# Tuning a minibinder against a streptococcal TRCF-like domain

A leucine on one of the target's helices sits at the heart of this site, ringed by hydrophobic side chains from helices 1 and 3 of a 71-residue minibinder. The target is a TRCF-like domain protein from Streptococcus.

Target sequence: MIDRFGEYPDVVAFLLEIGLIKFYLDQVFVQLIERKQQSVVVRFEKISQRFFLTQDYFEALSVTDLQARISENKGLIEVIFNVKNKKDYKILEELLQFSEKLVEIKNQKKDC

Starting binder: SAIDEIFEALLPVFRLFGGEAYEEFLRFRERYKSTKDEEEQREILRELFKALKIFAEEFIREIFFGLSRNQ

In silico complex, binder last:
Amino acid sequence: MIDRFGEYPDVVAFLLEIGLIKFYLDQVFVQLIERKQQSVVVRFEKISQRFFLTQDYFEALSVTDLQARISENKGLIEVIFNVKNKKDYKILEELLQFSEKLVEIKNQKKDC
Amino acid sequence: SAIDEIFEALLPVFRLFGGEAYEEFLRFRERYKSTKDEEEQREILRELFKALKIFAEEFIREIFFGLSRNQ
């Protein structure tokens, strides 16, 4: 491997981004994320409904550059992103923005 | 050092995901700290950065899938 520090910061930065996504997702009660052929499904735990109204999910979606819809599966809220023709790094960037915005919304309600 | 900073910055990420990747990361850290031989340190770092790419792929799959399917 290369003895230049500039060569490996990319994987380090990528891991830090992955860590941030996990950190934020854990705070907004995500039960699972499932990648399908052309979609990514984010399913929330039931407790998320104590903190978020439907409009909060739409507000968080508004900061993303992906089309998405909100659905219900057996009483749980699912946000379903259309990721057709999107590379993994783009999907991760949008998930980070989405989850970070949800954390921000949750914290604003807690501080009021 | 820059290398120590990398270990410090990534430790919380590996702790979040846990499991074998976390244990392997800790072993890399210990191996690196246990030697003063520059050639040995350089070899450990080479192995580490190769492993970091693999760990990143595993962590992405954990985020997107939640439960492993057979590879």

All structures and binding outcomes here are computer predictions, not measurements. Each round mutates the best binder so far, called the parent, which carries on unchanged unless a replacement is stated.

## Round 1: A2H and L52T

A2 in helix 1 has no lasting contact, while L52 in helix 3 rests on target V11 and L15. The pair is predicted to bind far worse, with no reliable placement. Polar threonine may suit that greasy patch poorly, though its effect isn't isolated.

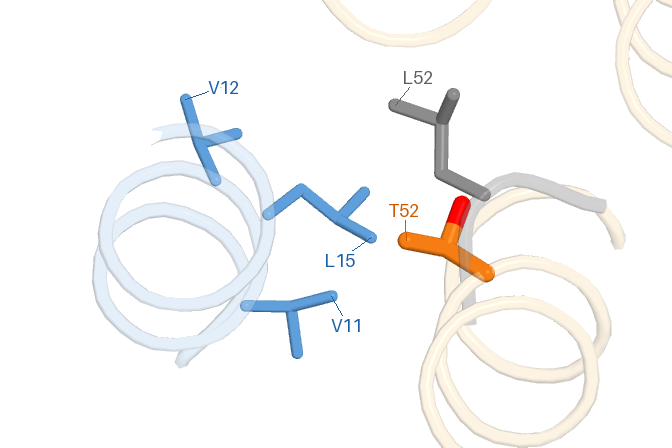
L52T beside target V11, V12 and L15, with the old side chain gray, the new one orange and target residues blue. The close-ups each come from a single predicted structure, whose polar contacts are dashed; the text follows the consensus of the predictions, so the two can differ.

## Round 2: L16Q and K33R

Binder L16 lies against target K22 and F23, and K33 in helix 2 is off the interface. Predicted binding is reduced. Q16 keeps target K22 but loses F23, and binder F65 loses its backbone hydrogen bond to target I33. Either loss could contribute.

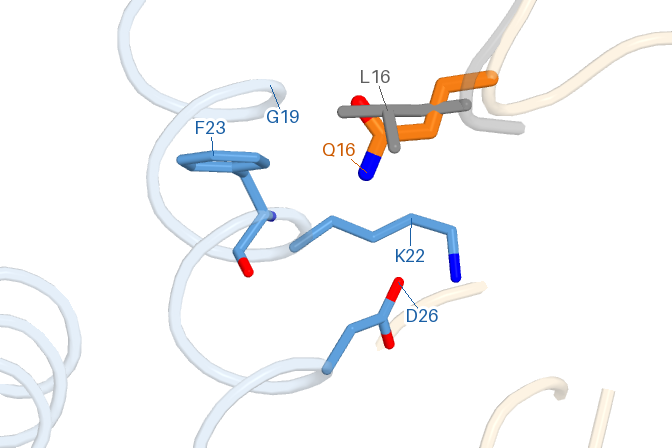
L16Q with target G19, K22, F23 and D26.

## Round 3: V13Q, R46Y and F64Y

V13 touches target L16 and G19, R46 has no steady partner, and F64 nestles among target I33, V40, I91, L92 and L95. The predicted loss is large. No dependable complex emerges, perhaps because two nonpolar contacts acquire polar groups.

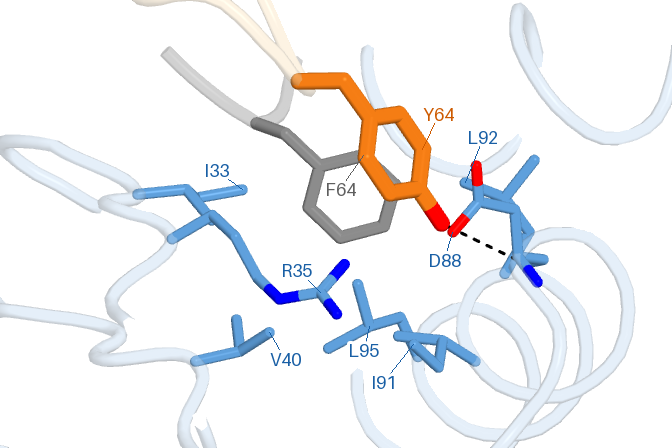
F64Y among target I33, V40, I91, L92 and L95.

## Round 4: K53E, F64L and L67Y

K53 grazes target V11, F64 fills the pocket around target I33 and L95, and L67 in the tail loop is unengaged. This variant is predicted to bind better and becomes the parent.

Y67 lies against target L25, V30, L32 and I33, hydrogen bonding to D26 and the L25 and D26 backbone. L64 touches target L92 and makes a backbone hydrogen bond with R35, while E53 settles on target V11. The tyrosine, offering both a ring and a hydroxyl, is a plausible but unisolated contributor.

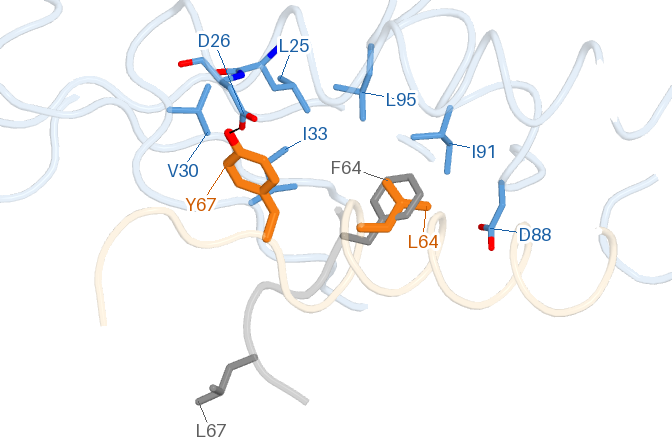
F64L and L67Y with target L25, D26, V30, I33 and L95.

## Round 5: E53L, F59Y and Y67F

E53 touches target V11, F59 touches target L15, and Y67 bonds to target D26. The result ranks lower. L53 and Y59 keep those partners, but F67 loses steady contact, suggesting that the hydroxyl helps seat the ring.

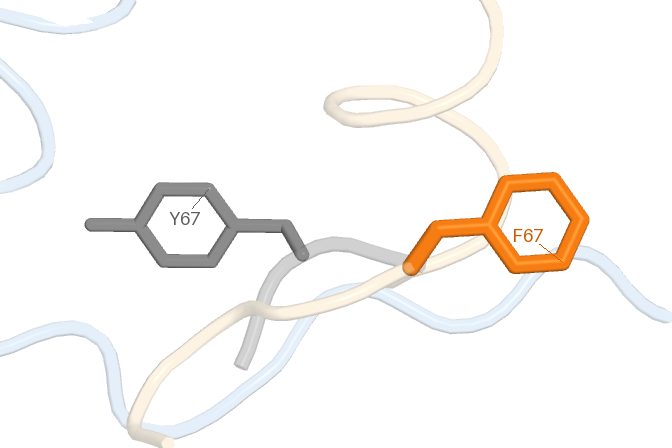
Y67F, with the old binder overlaid on the new pose and no target residue near enough to draw.

## Round 6: R46I and F49I

In helix 3, R46 brushes target Y8 and F49 covers target Y8 and V11. Predicted binding is essentially unchanged. I46 has no partner and I49 moves to target P9, so an aromatic ring seems optional here.

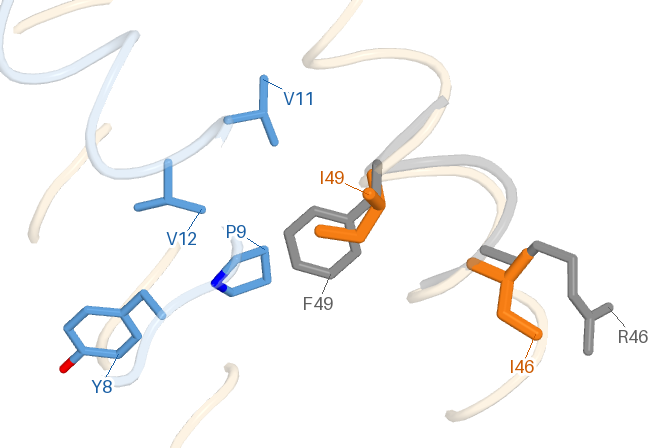
F49I and R46I near target Y8, P9, V11 and V12.

## Round 7: L52R and Y67E

L52 sits on target V11 and L15, and Y67 occupies the site around target L25 and D26. This is expected to be a much weaker binder, and it finds no convincing pose. Both mutations put charge against hydrophobic surface, and target D26 may also repel glutamate.

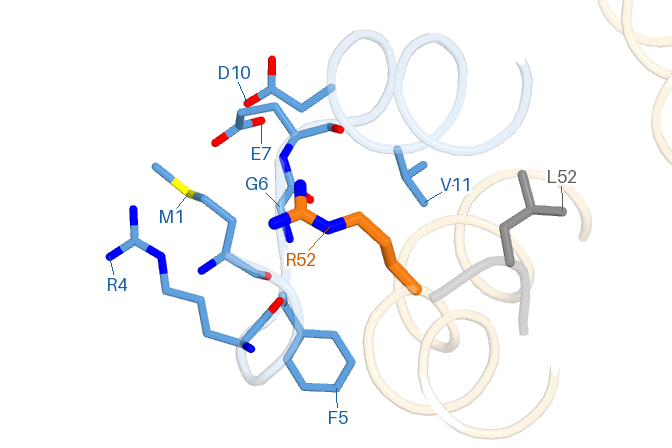
L52R overlaid on the parent's pose, near target R4, F5, E7, D10 and V11.

## Round 8: L10A, I63D and Y67F

L10 contacts target V12, L15 and L16, I63 meets target I21, and Y67 bonds to target D26. Predicted binding drops sharply, leaving no trustworthy placement. Lost bulk, a buried charge and the missing hydroxyl could each contribute.

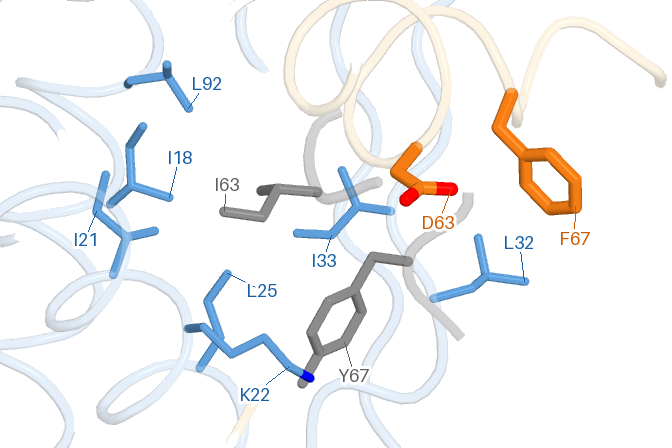
Y67F and I63D overlaid on the parent's pose, with target I21, K22, L25 and I33.

## Round 9: V13Q, L16F and L52V

V13 faces target L15, L16 and G19, binder L16 meets target K22 and F23, and L52 meets target V11 and L15. The trio ranks far lower. There is no reliable complex to inspect, but V13Q also features in round 3, hinting that glutamine fits this close approach badly.

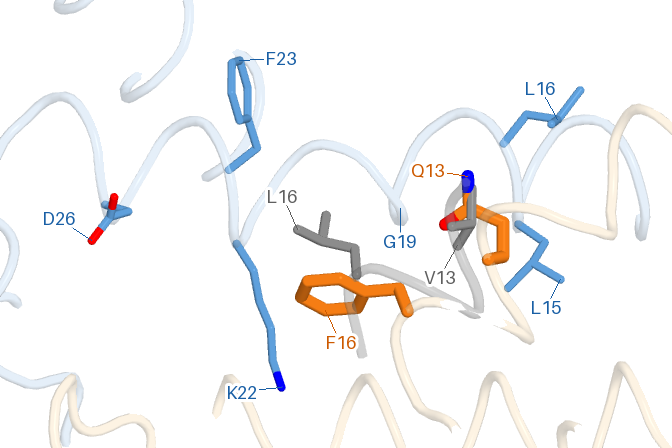
V13Q and L16F along target L15, L16, G19, K22 and F23.

## Round 10: F17M, E53Q and L64A

F17 leans on target I18 and K22, E53 on target V11, and L64 on target L92. A large predicted loss follows, with the binding mode unresolved. Trimming two hydrophobic contacts together may be the cause.

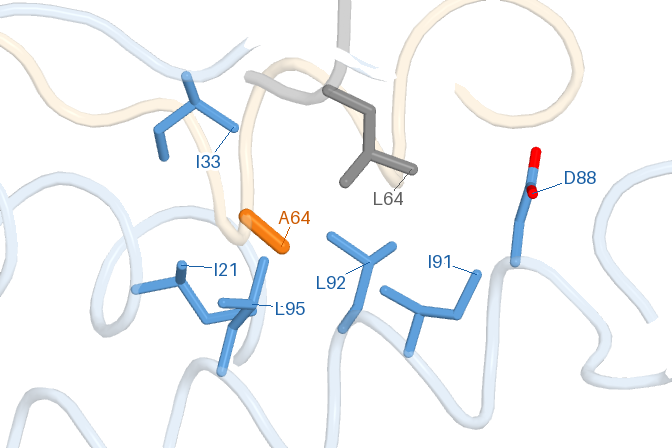
L64A overlaid on the parent's pose, near target I33, I91, L92 and L95.

## Round 11: R46V, F59D and R69Y

R46 skims target Y8, F59 presses on target L15, and R69 grazes target D26, V30 and Q31. The variant is predicted to bind far worse and cannot be placed with confidence. Aspartate against the central leucine is the likeliest culprit.

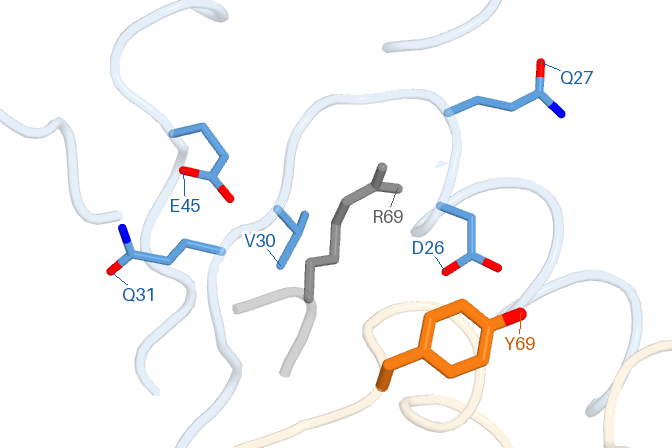
R69Y overlaid on the parent's pose, near target D26, V30, Q31 and E45.

## Round 12: L45Y, I63S and Y67F

L45 is off the interface, I63 touches target I21, and Y67 bonds to target D26. Predicted binding is greatly reduced. Neither Y45 nor S63 holds a contact, and F67 rests on target K22 and I33 without hydrogen bonds. Binder V13 and F59 also leave target L15, suggesting the disturbance reaches the core.

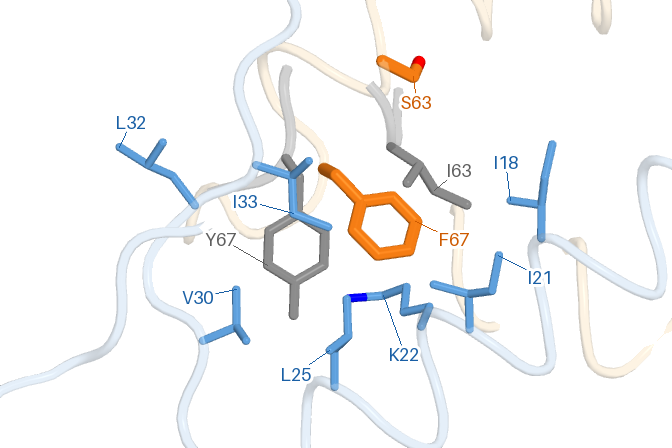
Y67F and I63S with target I21, K22, L25 and I33.

## Round 13: F49L and I60T

F49 covers target Y8 and V11, and I60 contacts target F14, I18 and L92. The pair brings a predicted gain, and both are carried forward.

L49 shifts to target P9, and T60 sits against target D88 and L92. Binder I63 also reaches target L92, and S68 adds a backbone hydrogen bond to target K22. Threonine may suit this boundary between acidic and greasy surface, though neither mutation is tested alone.

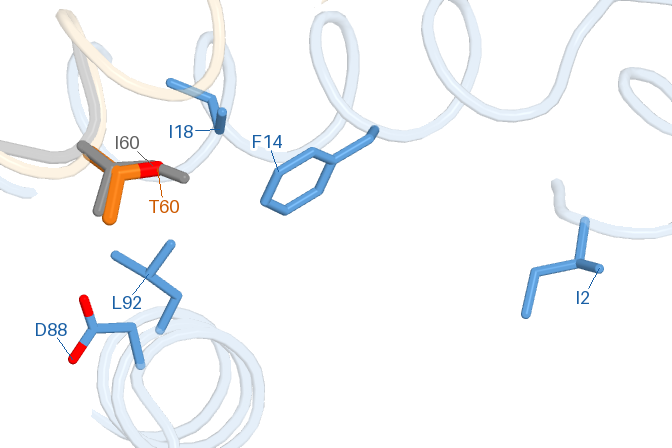
I60T with target F14, I18, D88 and L92.

## Round 14: I3M, E39K and L52A

I3 and E39 have no stable contacts, while L52 touches target V11 and L15. This combination ranks far lower. M3 finds target F5, K39 stays free, and A52 keeps only target L15. Binder L10 loses target V12 and L16, and binder F14 loses target L15, so loosening of helix 1 may be responsible.

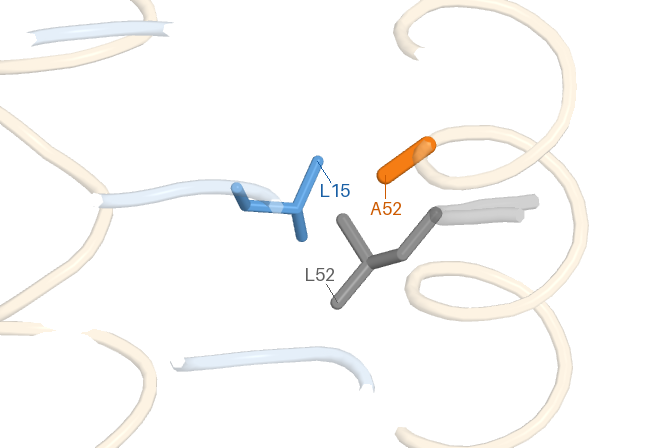
L52A by target L15, with the old binder overlaid on the new pose.

## Round 15: E5K, I6V and L16H

E5 touches target Y8, I6 touches target Y8 and V12, and binder L16 spans target K22 and F23. A much weaker binder is expected. V6 keeps its partners, but K5 disengages and H16 only brushes target K22 and D26. New tail contacts apparently cannot offset the losses at both ends of helix 1.

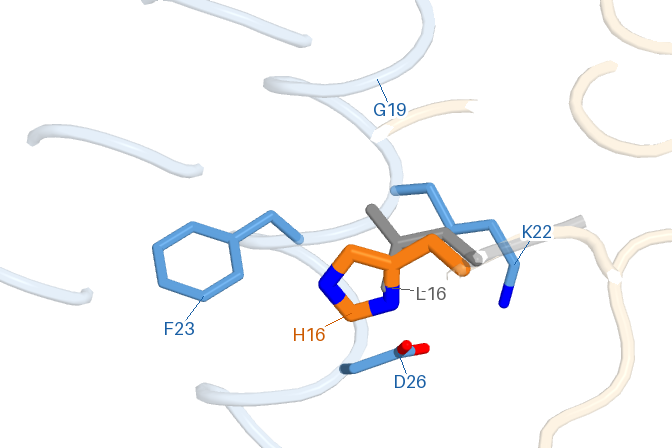
L16H with target G19, K22, F23 and D26.

## Round 16: I63W and Y67F

I63 bridges target I21 and L92, and Y67 bonds to target L25 and D26. Predicted binding falls steeply. W63 reaches target I33, L92 and L95, while F67 makes only a backbone hydrogen bond with target I33. Binder L10 and F59 leave target L15, so tryptophan may wedge the interface open as the tail loses its hydroxyl.

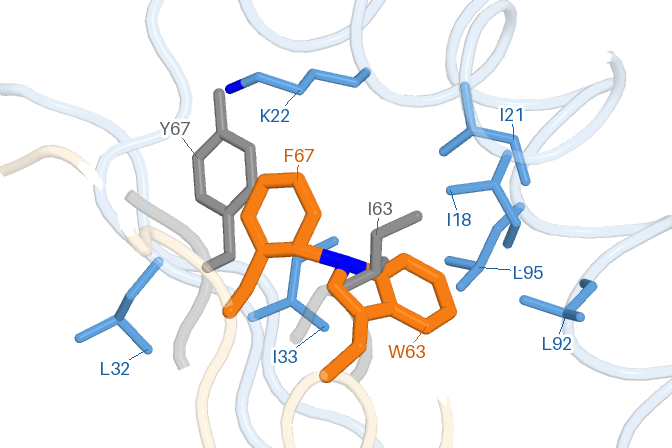
Y67F and I63W with target I21, I33, L92 and L95.

## Round 17: A2Y, L52A and F65D

A2 grazes target Y8, L52 touches target V11 and L15, and F65 lies on target R35. Predicted binding is improved, and all three enter the parent.

Y2 hydrogen bonds to the backbone of target E7, A52 keeps target V11, and D65 only skims target R35. Binder A9 gains target L16, and L49 gains target V11. Since L52A fares so differently on the same parent in round 14, its companions probably decide the outcome.

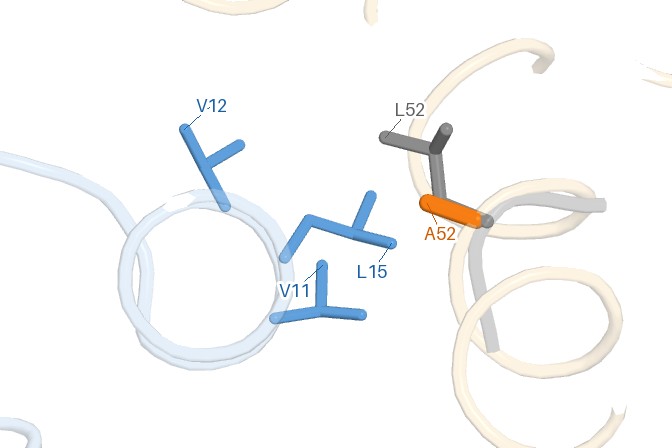
L52A with target V11, V12 and L15.

## Round 18: L16A, E39R and F55W

Binder L16 touches target K22 and F23, E39 is unengaged, and F55 brushes target L15. The variant ranks about level with the parent. A16 keeps target K22, R39 and W55 add no contacts, and R69 forms a salt bridge with target E45. The contact with target F23 may be dispensable, or the bridge may compensate.

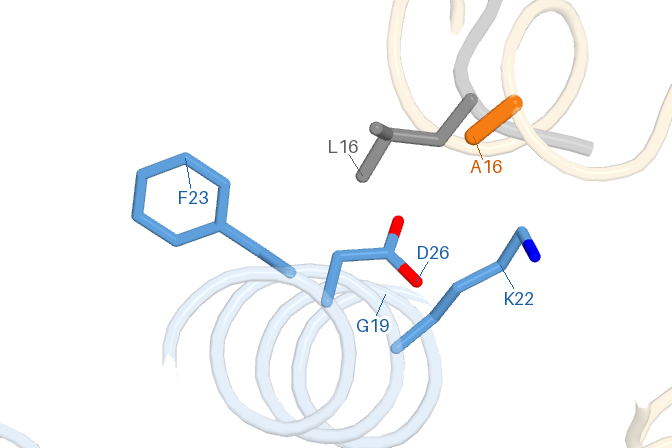
L16A with target G19, K22, F23 and D26.

## Round 19: L10K and L16M

L10 sits among target V12, L15 and L16, while binder L16 covers target K22 and F23. The pair is predicted to bind far worse. The binder shifts, leaving K10 scarcely touching target L16 and M16 on target G19. The hydrophobic patch probably cannot accommodate lysine's charge.

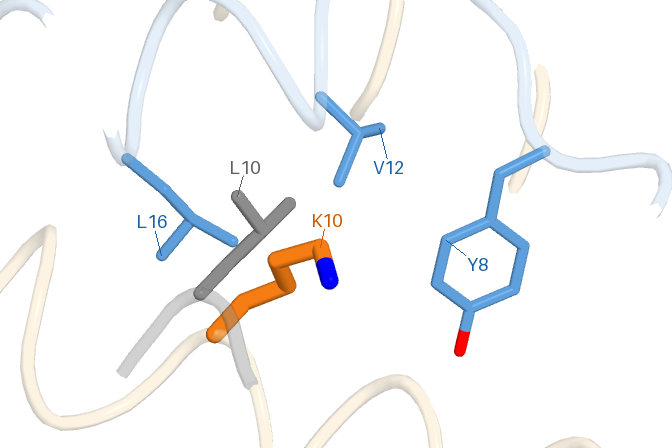
L10K near target Y8, V12 and L16, with the old binder overlaid on the new pose.

## The final design and what the target wants

The best design comes from round 17 and is predicted to bind far better than the start. It carries A2Y, F49L, L52A, K53E, I60T, F64L, F65D and L67Y.

Final binder: SYIDEIFEALLPVFRLFGGEAYEEFLRFRERYKSTKDEEEQREILRELLKAAEIFAEEFTREILDGYSRNQ

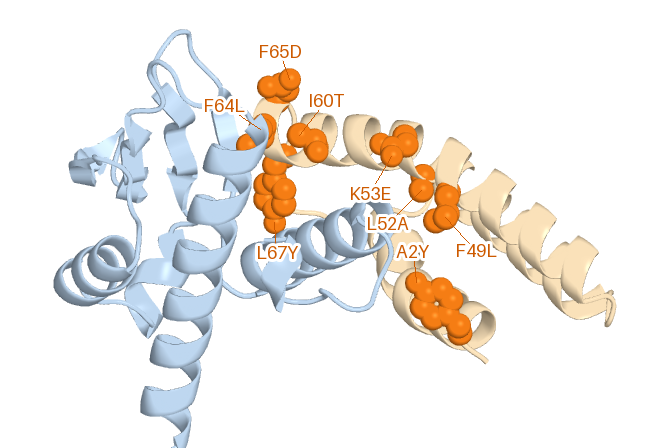
The final complex, with the target pale blue, the binder pale orange and side chains changed from the start as orange spheres.

The predictions favor a hydrophobic core, with binder L10, V13, F14, F17, A56 and F59 covering the target helix around L15 and I18, and aliphatic I63 and L64 against target L92. In the tail they favor tyrosine at 67, its ring on hydrophobic surface and its hydroxyl available to target D26. Every variant with phenylalanine there ranks lower.

The edges are more forgiving. The best predicted binder has a hydrogen-bonding tyrosine at 2, leucine at 49, alanine at 52 and threonine at 60. Binder position 16 accepts leucine or alanine, while variants with glutamine, histidine, phenylalanine or methionine rank lower.

The predictions argue against charge at binder positions 10, 52, 59, 63 and 67, glutamine at 13, and serine or tryptophan at 63. Because the mutations always come in groups, each preference remains an inference.